Antibody recognition of a bacterial pathogenicity locus protein

An isoleucine near the end of a target helix lies at the centre of this site, where the heavy and light chains of an antibody Fv meet. The target is a bacterial protein annotated as a pathogenicity locus.

Target sequence: MNNLKEYGKRQKQENSSGSQDLQTVPGIGKRIAQHLNAIGIYCVDDLKGRDPEELYSMDCIQKGFTEDRCELYVFRCAVYYAEHEEHDPEKLKWWYWKDKE

Starting Fv: VH: DVQLQESGPSLVKPSQTLSLTCSVTGDSVTNQIWSWIRKFPGNRLEYMGYVSTTGKTYYNPSLKSRISITRDTSKNQYYLDLNSVTTEDTATYYCANLEGQYWGQGTLVTVSA VL: DIVLTQSPATLSVTPGNSVSLSCRASQSILNMLHWYQQKSHESPRLLIKATSTLESGIPSRFSGSGSGTDFTLSINSVETEDFGMYFCQQYRQFPLTFGGGTKLEIK

In silico complex, binder last:
């Protein structure tokens, strides 16, 4: 009997539908998720409506130094990810969000 | 050993544009986020805005469309332009990095007829 | 805009005594608060990052605490070089804002 196993799956699915874990976002690993937590971003929904430049600036202030620009590109991707239910596969690559020359 | 130095006029007439330069040494102007901050008589500090590592700007809404922050990577400088000044813009102006670790010495700008 | 209210406006202290300076935010800023010192004729100097992290080169007699809306800068055994203005600054929300300052002066 797998009742406990099935019950646990339903609980996780219901909980995750409203507050998706940051590490599900392409380019957000453990370290970047911790950086976002430090500036008040705890789940994917917290990224909706945010300005990636302001998030990057807050993170730099929190640490006391200017972060690698790749983190800004990851934040741009993350906000796009959070604001759309369906995603263009090319826009899920954080390097898509680099500044163009 | 990052160093910042403000330069520009100490006296500006009302309705003119206040223009200041921050010279950056010890780091490239593209490697940090650079800010302008001002201190009014009476010790009130106001964060004016910044230019990011990508050249994007943020401006305090209190300054509306009067403020412009730009940079010149070949001179390793960034700039403040504040349009249509009044006597209420009299302050000491500082350049600083966003994180607040490096500050210029400050320059007093008086707006007076 | 997030308003930071510092108290007292002026604090008189005899060197060697300890003091606490208050900064209160109009809404929660988590721990996203910096403390600056500004002596006469000098630029602001960053003392404490993120409520409690001492900036490199700052004496250990400085410490910070608090969270949410109530924050404290503590100076154990005040030294003569500590007199001047102290400002708190939040970065939880743009525009970044500063408190009105506390003047620390000799009694």
């Amino acid at each position: 009997m797998n009742n406990l196993k099935e019950y646990g799956k339903r609980q996780k699915q219901e909980n995750s539908s409203g507050s998706q874990d940051l590490q599900t976002v392409p380019g957000i690993g453990k370290r970047i998720a911790q950086h976002l937590n430090a500036i008040g971003i705890y789940c994917v929904d917290d990224l909706k409506g945010r300005d990636p430049e302001e998030l990057y600036s807050m993170d730099c202030i929190q640490k006391g130094f200017t972060e690698d620009r790749c983190e800004l590109y990851v934040f741009r991707c993350a906000v796009y990810y959070a604001e759309h239910e369906e995603h263009d596969p090319e826009k899920l690559k954080w390097w898509y969000w680099k500044d163009k020359e | 050993d990052v160093q910042l130095q403000e330069s520009g006029p100490s006296l500006v007439k009302p309705s003119q544009t206040l223009s200041l330069t921050c010279s950056v040494t010890g780091d490239s102007v593209t490697n940090q986020i650079w800010s302008w901050i001002r201190k009014f008589p009476g010790n009130r500090l106001e964060y004016m805005g910044y230019v990011s590592t990508t050249g994007k700007t943020y401006y305090n809404p209190s300054l509306k469309s009067r403020i412009s922050i730009t940079r010149d990577t070949s001179k390793n400088q960034y700039y403040l332009d504040l349009n249509s000044v009044t006597t209420e813009d009299t302050a000491t102006y500082y350049c600083a990095n966003l994180e607040g670790q490096y500050w210029g010495q400050g320059t007093l700008v008086t707006v007076s007829a | 805009d997030i308003v930071l209210t510092q108290s007292p406006a002026t604090l008189s202290v005899t060197p060697g005594n300890s003091v606490s300076l208050s900064c209160r935010a109009s809404q929660s800023i988590l721990n996203m608060l910096h403390w600056y010192q500004q002596k006469s004729h000098e630029s602001p100097r960053l003392l404490i990052k993120a409520t409690s992290t001492l900036e490199s080169g700052i004496p250990s007699r400085f410490s910070g605490s608090g969270s949410g809306t109530d924050f404290t800068l503590s100076i154990n055994s005040v030294e003569t070089e500590d007199f001047g203005m102290y400002f708190c600054q939040q970065y939880r929300q743009f525009p970044l804002t500063f408190g009105g300052g506390t003047k620390l002066e000799i009694k």

Numbering is sequential along each chain, and binder residues are marked heavy or light; all others belong to the target. The isoleucine, I61, is flanked by heavy L98 and light H34, Y91 and L96. Every structure and effect described here is computed rather than measured. Each candidate is compared with the reference, the best design so far, which is initially the starting Fv.

(1) The candidate combines heavy S52G with light L30D and F94Y. Heavy S52 grazes E53, light L30 skirts I39, G40 and Y42, and light F94 rests against E54 and M58. The variant's predicted grip is far looser than before. No reliable pose emerges, so the responsible substitution cannot be identified.

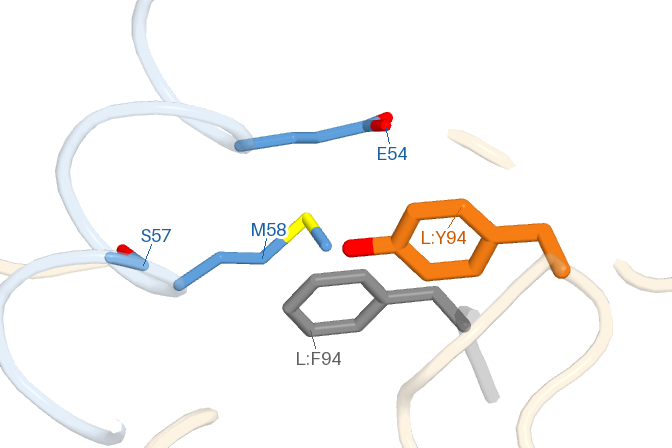
Light F94Y near E54, S57 and M58, with the old side chain gray, the new one orange and target residues blue. Dashes in these pictures mark polar contacts in a single prediction; the description keeps to bonds found in a majority of the models.

(2) Heavy Q32T and Y50L accompany light Y91L. Heavy Q32 brushes T66, heavy Y50 hydrogen-bonds to S57, and light Y91 lies against I61 and Q62, hydrogen-bonding to the latter. Our calculations indicate that the set strongly disfavors complex formation. The pose is uncertain, but the leucines cannot supply the tyrosines' hydrogen bonds, a plausible cost.

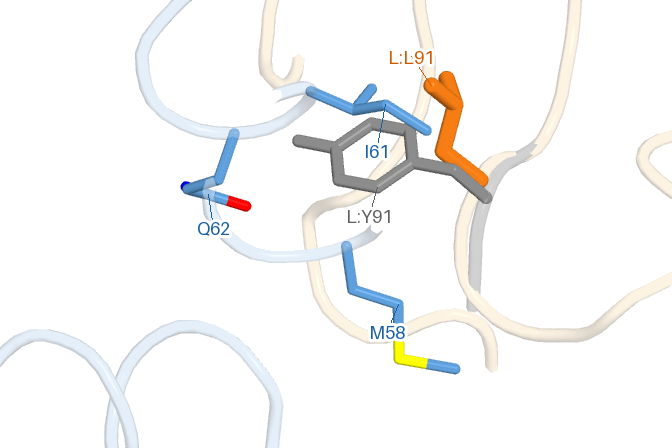
Light Y91L, overlaid on the reference pose, with M58, I61 and Q62.

(3) Heavy E99P is paired with light L96G. The CDR-H3 glutamate contacts C60, G64 and F65 and hydrogen-bonds to T66, while the leucine touches I61. Placed in the reference, the pair shifts predicted binding very unfavorably. The complex is unresolved; proline may distort the short heavy loop, or glycine may leave a gap beside I61.

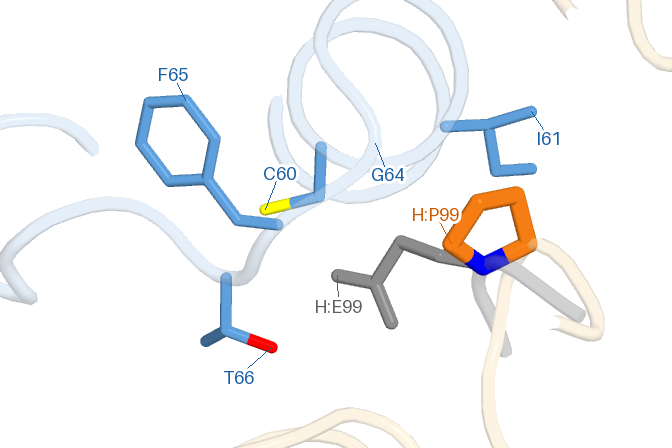
Heavy E99P, overlaid on the reference pose, with C60, G64, F65 and T66.

(4) Heavy S52Y and K56N join light F94Y. In CDR-H2, the serine lies at the edge of E53 and the lysine rests against it, near the like-charged R76; light F94 covers E54 and M58. For this binder, the combination is predicted to hinder binding severely. No dependable geometry results, though crowding by heavy Y52 or loss of positive charge beside E53 could contribute.

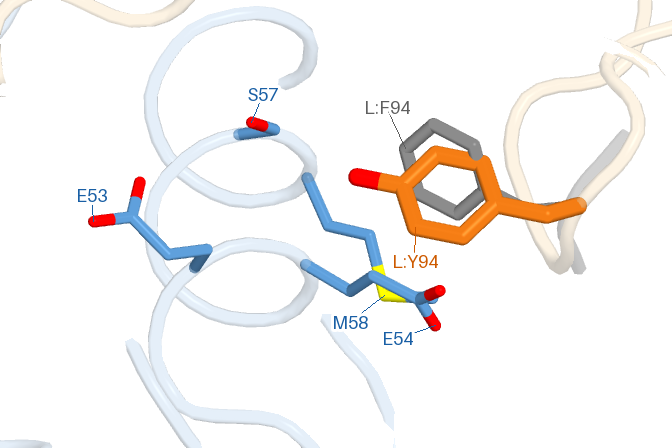
Light F94Y, overlaid on the reference pose, with E53, E54, S57 and M58.

(5) Heavy E99M comes with light L30N and Y91F. These replace, respectively, the glutamate bonded to T66, a marginal contact near I39, and the tyrosine bonded to Q62. Once they are in the sequence, expected affinity is much lower. The model cannot place the Fv with confidence. Loss of the light Y91 hydroxyl is one possible cause, but it is not tested alone.

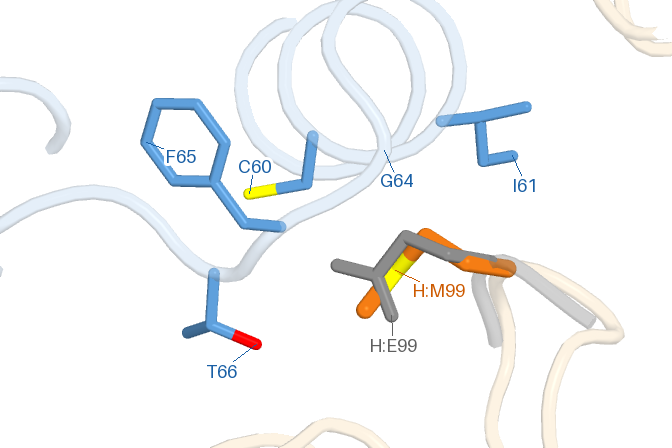
Heavy E99M with C60, I61, G64, F65 and T66.

(6) Light Q93I alters a CDR-L3 residue that only brushes M58. The variant's modelled grip is far looser than before. No trustworthy pose is found, and so faint an original contact does not explain the result.

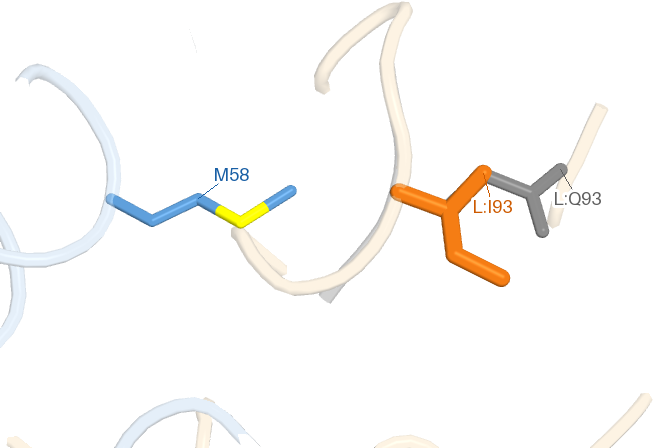
Light Q93I, overlaid on the reference pose, beside M58.

(7) Heavy I33V shortens a side chain resting on Y56, and heavy T54N replaces one touching D99. Our calculations indicate that the pair strongly disfavors complex formation. The arrangement is undetermined, although valine may be too short to cover Y56.

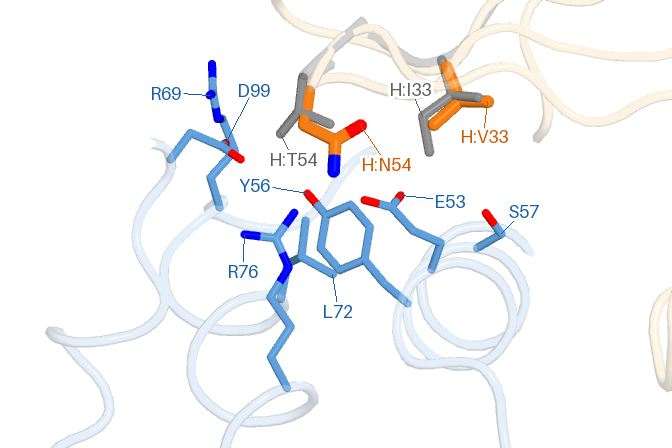
Heavy I33V and T54N, overlaid on the reference pose, with Y56, S57, R69 and D99.

(8) Light Y91W and F94N change the CDR-L3 rings that meet I61 and Q62, and E54 and M58, respectively. Introduced into the reference, they shift computed binding sharply for the worse. No convincing complex forms. Tryptophan may be too bulky for its site, while asparagine gives up an aromatic surface.

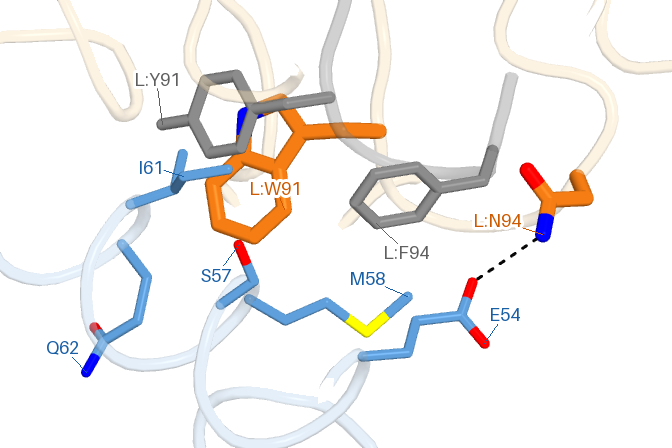
Light Y91W and F94N with E54, M58, I61 and Q62.

(9) Light K49L, at a framework position just reaching K63 and G64, is combined with light Y91L, at the contact with I61 and Q62. The pair is predicted to hinder binding greatly. Light L49 only grazes G64, and light L91 only grazes M58 and I61. The pose shifts: heavy Y50 exchanges S57 for D51 and E54, heavy I33 leaves Y56 for E53, and heavy T53 loses its backbone bond to R69. This suggests that light Y91 helps hold the whole Fv in register, though light K49L may share the responsibility.

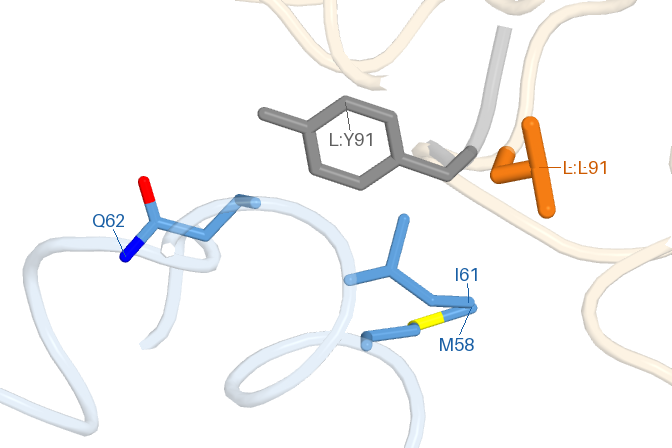
Light Y91L with M58, I61 and Q62.

(10) Heavy I33F replaces the CDR-H1 contact with Y56, and light F94Y adds a hydroxyl to the ring against E54 and M58. With both in the sequence, predicted affinity is higher, and the candidate becomes the reference. Heavy F33 spans Y56 and S57, while light Y94 keeps the old contacts and hydrogen-bonds to S57, which heavy Y50 releases. Heavy S52 gains a bond to E53, and light L96 loses I61. Broader aromatic coverage and the new hydroxyl may both help. Light F94Y is evidently tolerable here, so its partners probably account for the losses in candidates 1 and 4.

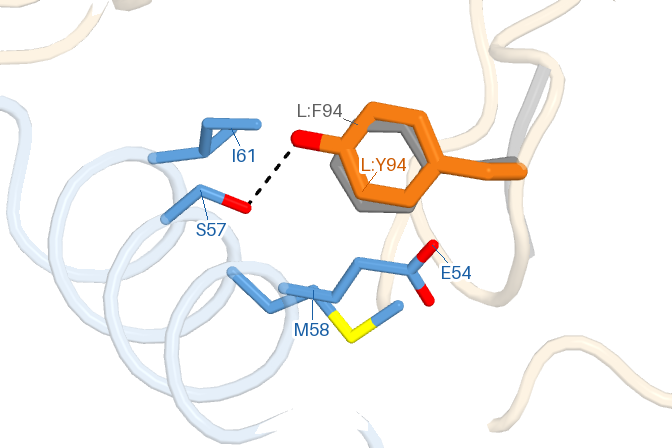
Light F94Y with E54, S57, M58 and I61.

(11) Heavy T53H and L98I are combined with light E55Q. Heavy T53 bonds to R69 through its backbone, heavy L98 touches S57 and I61, and light E55 has no stable partner. The variant's predicted grip is tighter than before, and all three substitutions are carried forward. Heavy H53 lies against R69, whose backbone partner is now heavy T30; heavy I98 retains I61, and light Q55 remains out of contact. Heavy K56 forms a salt bridge with E53 as heavy S52 lets go, and light K49 bonds to the K63 backbone. These polar gains may underlie the improvement, which cannot be assigned to one substitution.

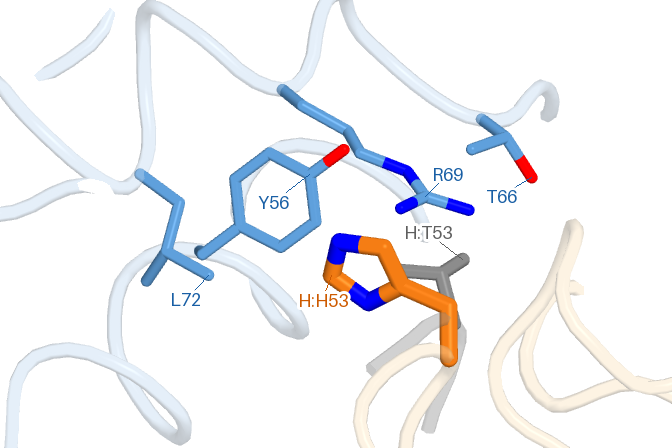
Heavy T53H with Y56, T66, R69 and L72.

(12) Heavy E99Y accompanies light N31S and R92Y. Heavy E99 bonds to T66, light N31 now bonds to Q62, and light R92 sits near the like-charged R50. Our calculations indicate that the set disfavors complex formation. Heavy Y99 meets I61, G64 and F65 but loses C60 and T66, and heavy Q101 loses its bond to G64. Light S31 disengages, and light Y92 merely skims M58. Any relief of charge repulsion seems outweighed, perhaps by a ring that fits the target loop poorly.

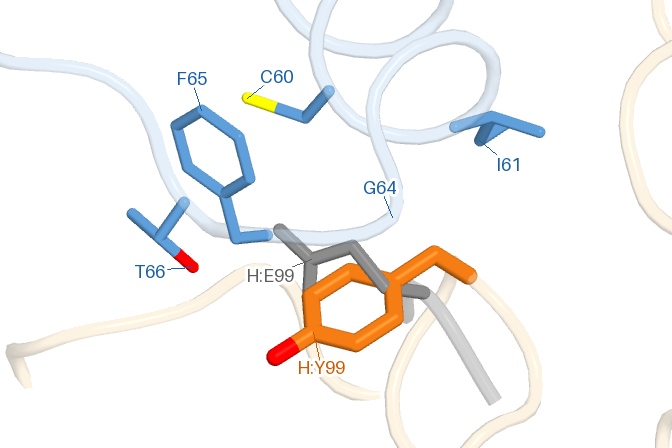
Heavy E99Y with C60, I61, G64, F65 and T66.

(13) Light Y91H alone replaces the tyrosine against I61 and Q62. Placed in the reference, it shifts modelled binding very unfavorably. No pose is well supported. Histidine is aromatic and can hydrogen-bond, but it probably lacks the reach to cover I61 and engage Q62 together.

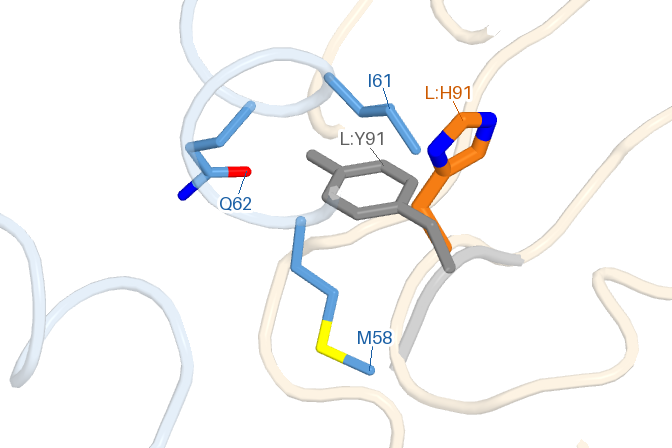
Light Y91H, overlaid on the reference pose, with M58, I61 and Q62.

(14) Heavy E99A trims the glutamate that contacts C60, G64 and F65 and bonds to T66. For this binder, it is predicted to help binding, and the candidate becomes the reference. Alanine keeps the first three contacts, while heavy Q32 takes over hydrogen bonding to T66 and heavy I98 reaches S57. The bonds from heavy Q101 to G64 and light N31 to Q62 disappear. A methyl group plausibly fits this loop without the cost of partly burying a charge.

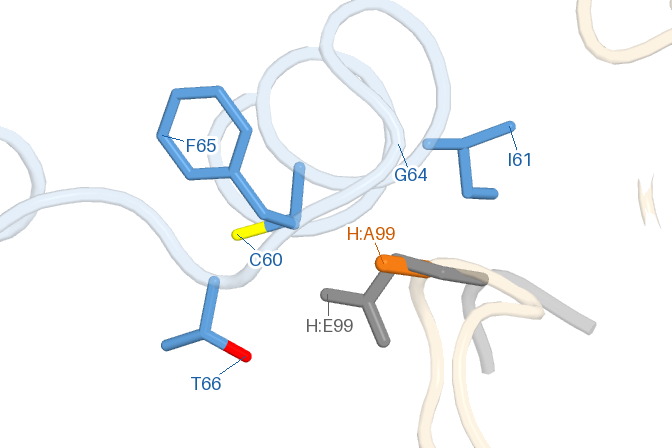
Heavy E99A with C60, I61, G64, F65 and T66.

(15) Heavy A99F enlarges the residue against C60, G64 and F65, while light Y91G removes the side chain at I61 and Q62. Once both are present, expected affinity is much lower. The complex cannot be placed reliably. Crowding at the first position and a cavity at the second would each fit the earlier results.

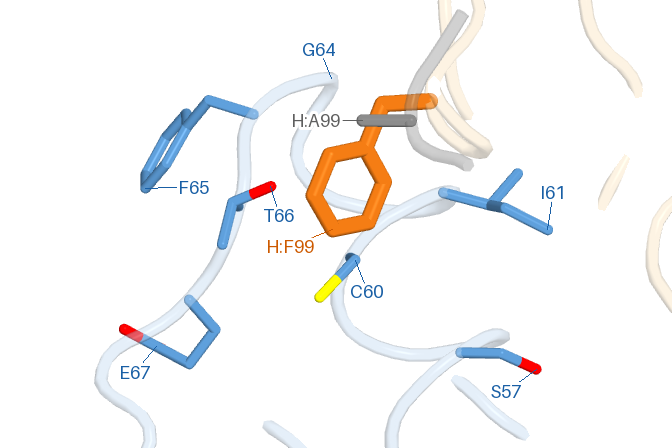
Heavy A99F, overlaid on the reference pose, with C60, G64, F65 and T66.

(16) Heavy H53D replaces a ring that now rests against both Y56 and R69. The variant's computed grip is looser than before. Aspartate forms a salt bridge with R69 but loses Y56; heavy T54 also leaves D99, while heavy F33 gains L72. The charge pair apparently fails to repay the lost ring contact, and the nearby acidic D99 may add repulsion.

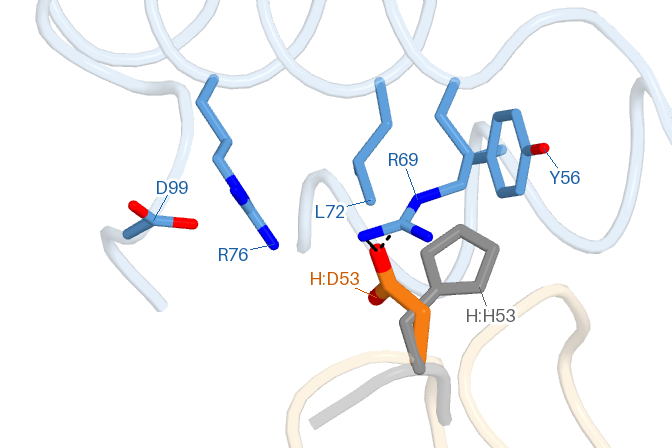
Heavy H53D with Y56, R69, L72, R76 and D99.

The best design overall is candidate 14, which carries heavy I33F, T53H, L98I and E99A and light E55Q and F94Y. Its interface is modelled with confidence, and its predicted binding is far better than that of the starting Fv.

Final Fv: VH: DVQLQESGPSLVKPSQTLSLTCSVTGDSVTNQFWSWIRKFPGNRLEYMGYVSHTGKTYYNPSLKSRISITRDTSKNQYYLDLNSVTTEDTATYYCANIAGQYWGQGTLVTVSA VL: DIVLTQSPATLSVTPGNSVSLSCRASQSILNMLHWYQQKSHESPRLLIKATSTLQSGIPSRFSGSGSGTDFTLSINSVETEDFGMYFCQQYRQYPLTFGGGTKLEIK

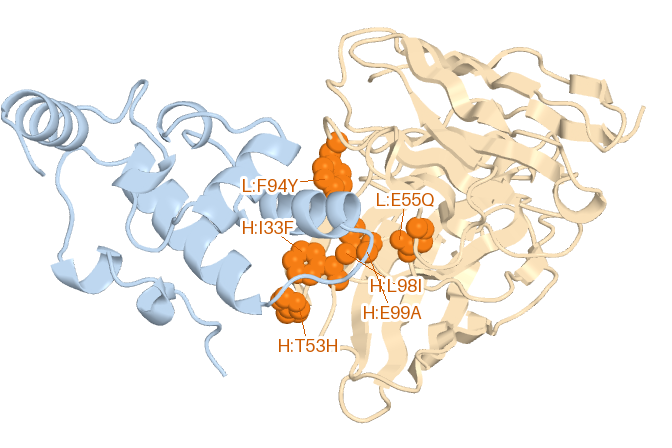
The final complex, with the target pale blue, the binder pale orange and side chains differing from the start as orange spheres.

For this target, the predictions favor enclosing I61 with light Y91, H34 and L96 and an aliphatic residue at heavy 98. Tyrosine at light 91 also bonds to Q62, and every candidate replacing it fares far worse, although only histidine is tested alone. The helical face from E53 to S57 appears to suit aromatic residues at heavy 33 and light 94, the latter with a hydroxyl for S57, and a positive charge at heavy 56 for D51 and E53. Against C60, G64 and F65, the predictions favor a small, uncharged alanine at heavy 99, leaving T66 to heavy Q32. Between Y56 and R69, they prefer histidine to aspartate at heavy 53, despite the available salt bridge. They also argue against isoleucine at light 93 and, less directly, against proline or bulky side chains at heavy 99.